# Nanobody side chains against an acylphosphatase-like domain

The target was an acylphosphatase-like domain-containing protein from unclassified Bacteroidota.

Target sequence: MDMKKHLDILIHEDLRNTGFVFLLLKKARHLDLAGRVGYNSNGEVFIEVEGFSDQFELLVDYCKKNPNSGENTRIEILPGEVKNYYNFEMSVF

Starting nanobody, numbered sequentially along the chain: EVQLVESGGGVVQPGGSLRLSCVASRINFKTAIMAWYRQTPGNQRDWLATIISEKVTVYADSVKGRFTVSRDNAKNTVYLQMNSLRPEDTALYYCRDLGPQYWGQGTLVTVSS

All structures and outcomes described here came from computational predictions, and none was measured in an experiment.

## CDR2 and CDR1 along the target's helix and N-terminus

The first candidate, S53L in CDR2, had higher predicted affinity than the starting nanobody and became the baseline. The serine had hydrogen-bonded to target E57. Leucine gave up that bond but lay against target S53, D54 and E57, while the backbone of binder T31 gained a hydrogen bond to target S53. The broader contact and new bond may have outweighed the loss.

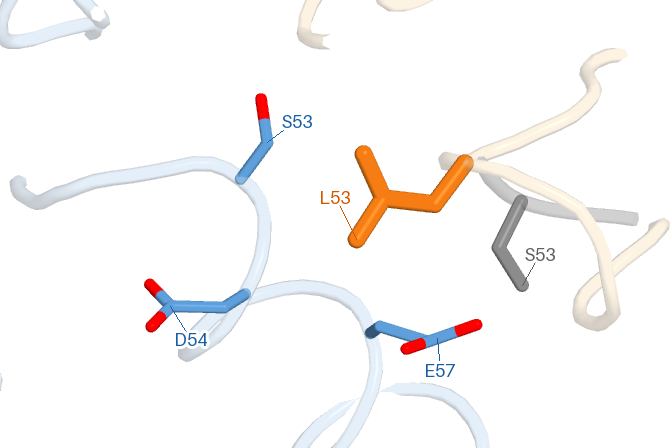
S53L beside target S53, D54 and E57, with the old side chain in gray, the new one in orange and target residues in blue. In every panel, a dashed line is a polar contact in that particular model; the text follows the consensus of the predictions, so the two can differ.

With V58A in CDR2, predicted binding was weaker, so valine stayed. It had reached both I75 and I77 on a target strand, whereas alanine reached only I77. Binder T50 picked up a contact with I77, but that apparently did not make up for covering less of this hydrophobic patch.

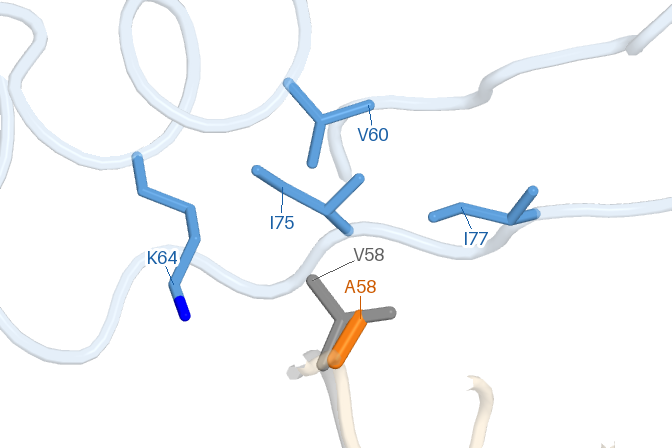
V58A with target V60, K64, I75 and I77.

T31S in CDR1 was computed to be unfavorable and was dropped. Serine still touched target D2 and kept the backbone hydrogen bond to target S53, but threonine's hydrogen bond to D2 and its backbone bond to target K5 disappeared. Binder N28 also lost its bond to the backbone of target M1. Since serine retains the hydroxyl, the missing methyl group may have helped seat this loop.

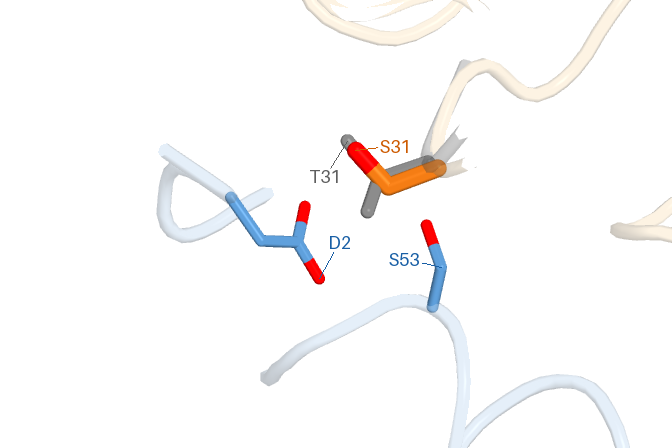
T31S next to target D2 and S53.

K55G in CDR2 made the modelled interaction much weaker, and the baseline was unchanged. Lysine had only grazed target E57, and the glycine candidate could not be placed reliably on the target. So light a contact hardly explains the drop. Losing a positive charge near an acidic surface, or loosening the loop, could have contributed.

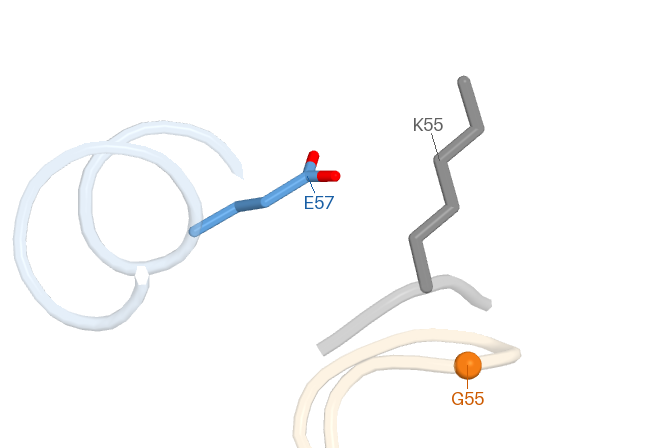
K55G near target E57.

Predicted affinity was higher for T31V+K55R, which became the baseline. In place of lysine's glancing contact, arginine rested against target E57 and formed salt bridges with it and target D61. Valine preserved threonine's branched shape, the contact with target D2 and the backbone bond to target S53, though it lost the same bonds to D2 and K5 that serine had. The salt bridges are a plausible source of the gain, but neither replacement was tested alone.

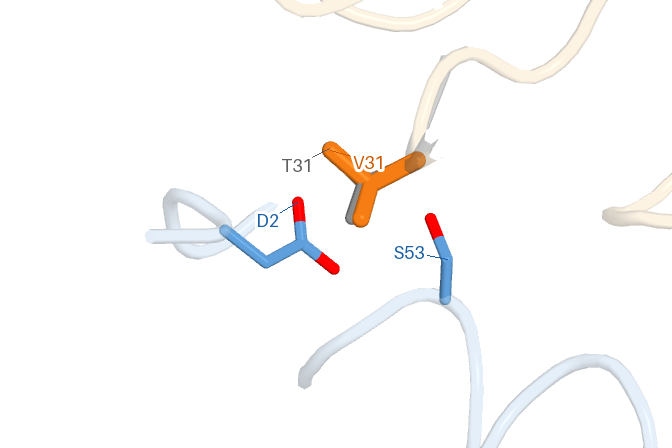
T31V, one replacement of the pair, with target D2 and S53.

## CDR3 and the other loops around the target's strands

The modelled interaction got stronger with G99S in CDR3, and it was carried forward. Glycine had scarcely met target K5, while serine sat against it. Binder I33 also gained contact with target L7, and binder T50 and I52 with target I77, although N28 lost its bond to target M1. A small side chain here may have filled a gap and settled the nanobody against the strands.

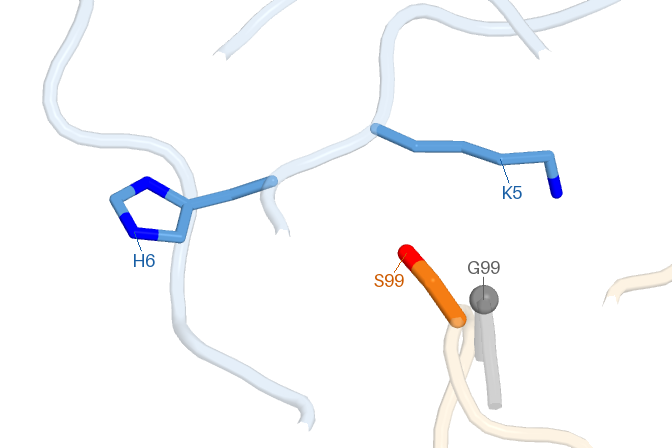
G99S alongside target K5 and H6.

V31L+L98I, in CDR1 and CDR3, was computed to be strongly unfavorable and was set aside. Leucine at 31 kept valine's contacts with target D2 and S53. At 98, leucine had rested on target P79, but isoleucine only brushed L7, I77 and P79. That suggests a poorer fit for a side chain branching close to the backbone at 98, though the pair does not isolate the cause.

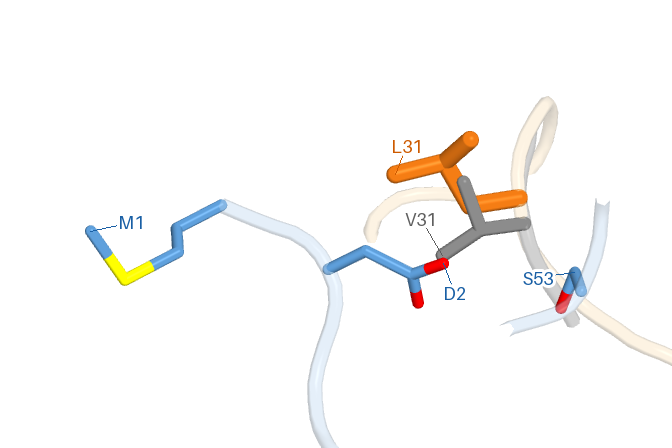
V31L with target M1, D2 and S53.

For V31I+I52M+V56S+Y59K, predicted binding was far weaker, and none of the replacements was kept. No dependable complex emerged, so only the old contacts offer clues. V31 had touched target D2, while in CDR2, I52 had covered target F56, E57, V60 and I77, V56 had met target E57, V60 and D61, and Y59 had skimmed target R74. Reshaping 52 while making 56 polar could have disrupted the cover over V60, but no single replacement can be blamed.

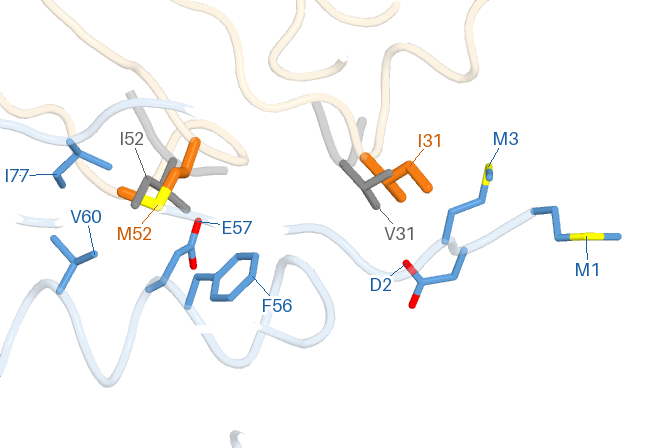
I52M and V31I among target M1, D2, M3, F56, E57, V60 and I77.

N28S+L53S+T57Q+S99T, spread over all three CDRs, gave higher predicted affinity and became the baseline. Serine at 28 hydrogen-bonded to the backbone of target M1, which asparagine had by then only brushed. Position 53 returned to serine, trading leucine's wider contact for the hydrogen bond to target E57. Q57 kept the backbone bond to target K64, and T99 stayed against target K5. The restored hydrogen bonds may have helped, but the gain belongs to the set and does not show that serine beats leucine at 53.

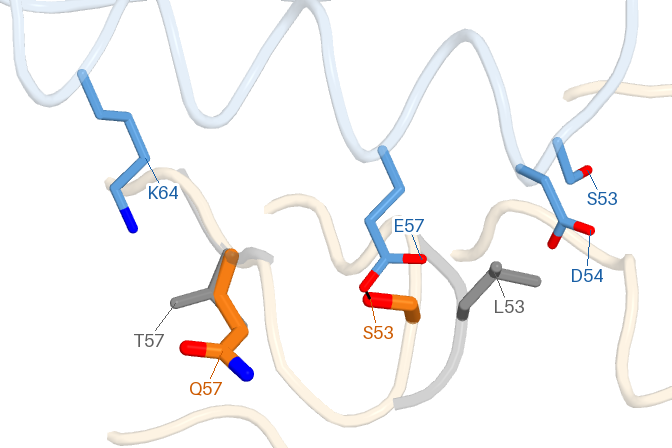
L53S and T57Q with target S53, D54, E57 and K64.

## Side chains facing the helix and the I77–P79 strand

Predicted affinity was much lower with V56Y in CDR2, so the baseline kept valine. That residue had fitted against E57, V60 and D61 on the target helix, and with tyrosine the model found no convincing way to dock the nanobody. The ring was probably too large for this close-fitting site.

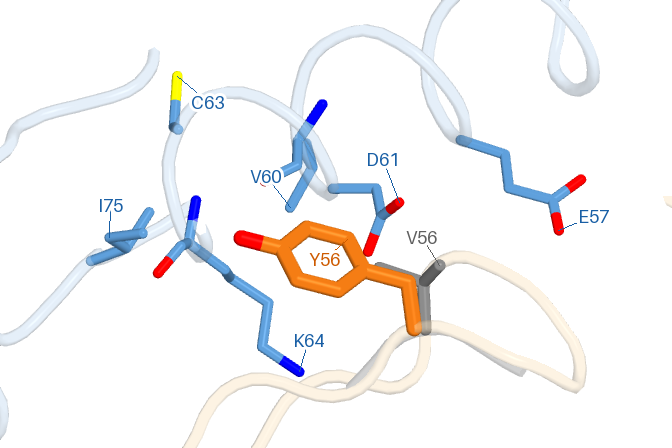
V56Y laid onto the earlier design's pose, with target E57, V60, D61, C63, K64 and I75.

I27S+L98Y was computed to be favorable, and both replacements entered the baseline. CDR1 position 27 had no lasting target contact before or after. In CDR3, leucine had contacted target P79, whereas tyrosine stretched along I77, L78 and P79 and hydrogen-bonded to the backbone of I77. Binder T50 also bonded to that backbone, framework W47 reached target L78, and I33 reached target K5. Tyrosine offers both a flat ring and a hydroxyl to an exposed strand, making it the likelier contributor, although it was not tested alone.

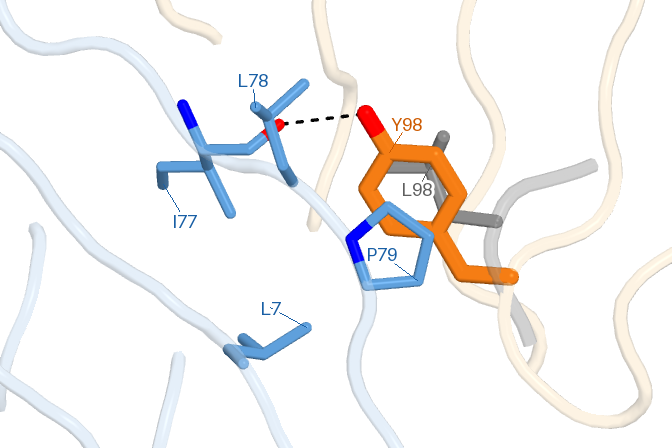
L98Y with target L7, I77, L78 and P79.

Reverting CDR2 position 57 with Q57T left predicted binding essentially unchanged, and glutamine remained in the baseline. Both residues hydrogen-bonded to target K64 through their own backbone, which probably explains why the choice of side chain mattered so little.

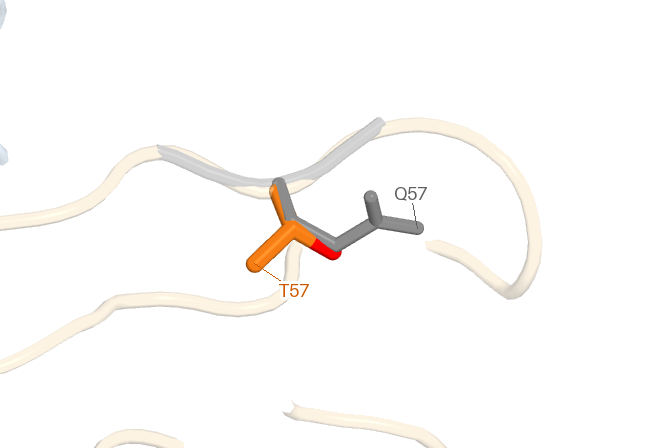
Q57T, with no target residue near enough to be drawn.

## The K5–L7 patch, P79 and the helix face

The modelled interaction became far weaker with I33R+R96K, and the pair was discarded. I33 in CDR1 had nestled against target K5, L7 and F56, and R96 in CDR3 had lain against target P79. The candidate yielded no trustworthy complex. Arginine at 33 would bring a positive charge into a largely hydrophobic site beside a lysine, while lysine at 96 would lack arginine's flat end group. Either could have hurt.

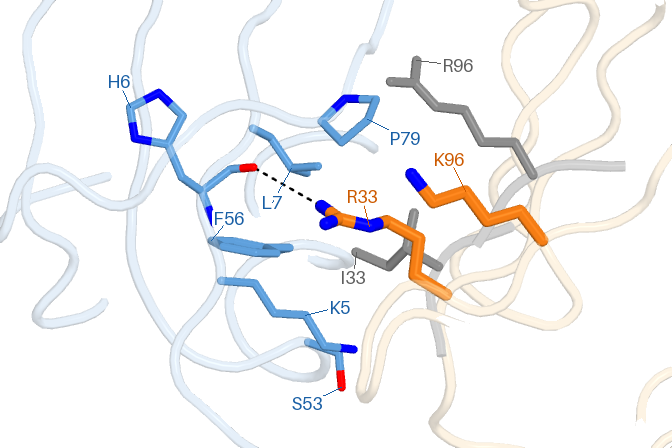
I33R and R96K with target K5, H6, L7, S53, F56 and P79.

R96P alone lowered predicted affinity sharply, so arginine stayed. Its contact with target P79 vanished, and proline made no consistent contact of its own. Binder A35 gained contact with P79 and W47 with target I77, but I52 lost I77, and V31 lost its backbone bonds to target K5 and S53. Such scattered changes suggest that proline altered the base of CDR3 and shifted how the whole nanobody sat.

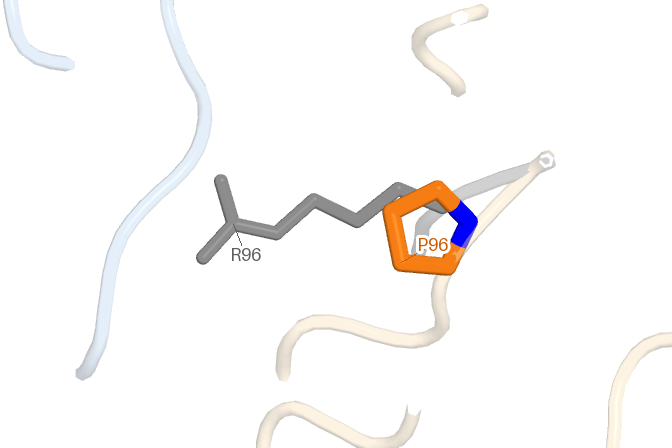
R96P with the old binder laid onto the new pose and no target residue close enough to appear.

R55H in CDR2 was computed to be highly unfavorable and was not adopted. Arginine had held a salt bridge with target E57, despite lying near the positive charge of target K65. With histidine, the binding arrangement was too uncertain to read contacts from. Histidine is shorter and mostly uncharged at neutral pH, so this result and the glycine one both fit a need for a long, positive side chain.

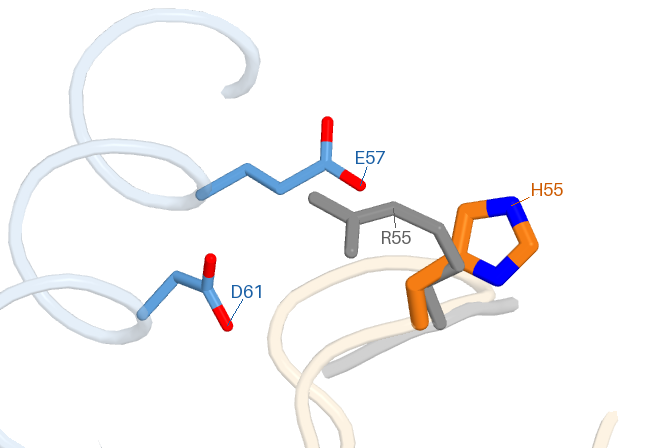
R55H laid onto the earlier design's pose, near target E57 and D61.

Predicted binding was much weaker for S28F+S53H+V58M+Q101T, which left the baseline as it was. The replacements removed the serines that hydrogen-bonded to target M1 and E57, the valine against target K64, I75 and I77, and a CDR3 glutamine touching target P79. No reliable complex was obtained. Extra bulk at 28, 53 and 58 may have crowded the interface, but the individual effects cannot be separated.

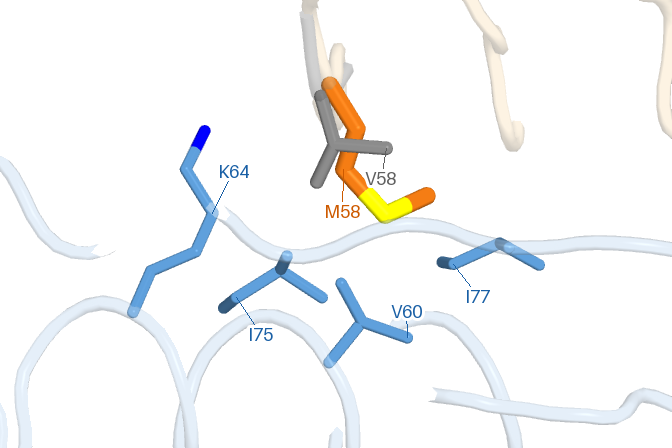
V58M laid onto the earlier design's pose, with target V60, K64, I75 and I77.

I33L in CDR1 made the modelled interaction much weaker and was rejected. Leucine kept isoleucine's contacts with target K5 and L7 but no longer reached F56, and binder V31 lost its backbone bond to target S53. The two side chains are isomers, so the site appears to depend on shape as well as hydrophobicity.

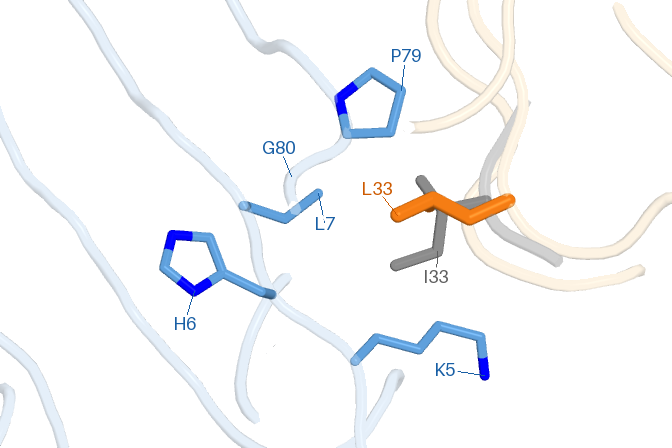
I33L with the old binder laid onto the new pose, beside target K5, H6, L7, P79 and G80.

## The whole interface

The best design overall was the baseline established by I27S+L98Y. Relative to the start it carried I27S+N28S+T31V+K55R+T57Q+L98Y+G99T, with far higher predicted affinity and a confidently modelled interface.

Final nanobody: EVQLVESGGGVVQPGGSLRLSCVASRSSFKVAIMAWYRQTPGNQRDWLATIISERVQVYADSVKGRFTVSRDNAKNTVYLQMNSLRPEDTALYYCRDYTPQYWGQGTLVTVSS

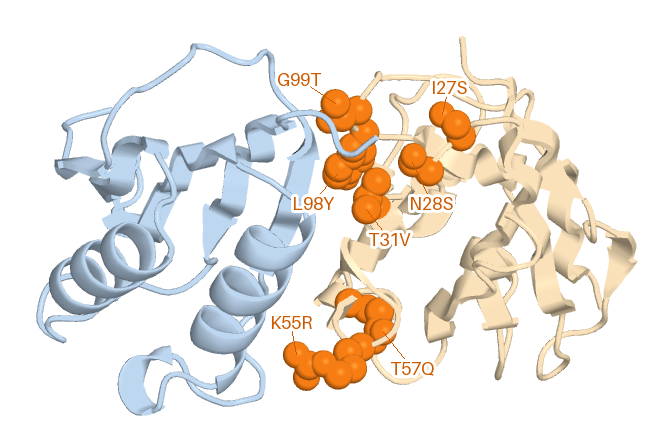
The final complex, with the target in pale blue, the binder in pale orange and side chains that differ from the start as orange spheres.

The predictions favored closely fitted, branched hydrophobic side chains at the center: binder I33 against target K5, L7 and F56, V56 against V60, and V58 over I75 and I77. Binder I52 also lay against target F56 and I77, though it was never varied alone. Along the target's I77–P79 strand, the favored design placed a tyrosine at 98, joined T50 in hydrogen-bonding to the target backbone, and kept R96 against P79.

Around that center, the predictions favored a long, positive residue at binder position 55 facing target E57, and a small side chain such as serine or threonine at 99 against target K5. Binder S28 and V31 held the target's N-terminal end, although their benefit was seen only in combinations. Serine and leucine at 53 each appeared in improved candidates, and position 57 accepted threonine or glutamine about equally.

The clearest things to avoid, by these predictions, were leucine at binder position 33, glycine or histidine at 55, a large ring at 56 and proline at 96. Trimming 31 to serine or 58 to alanine carried a smaller computed cost.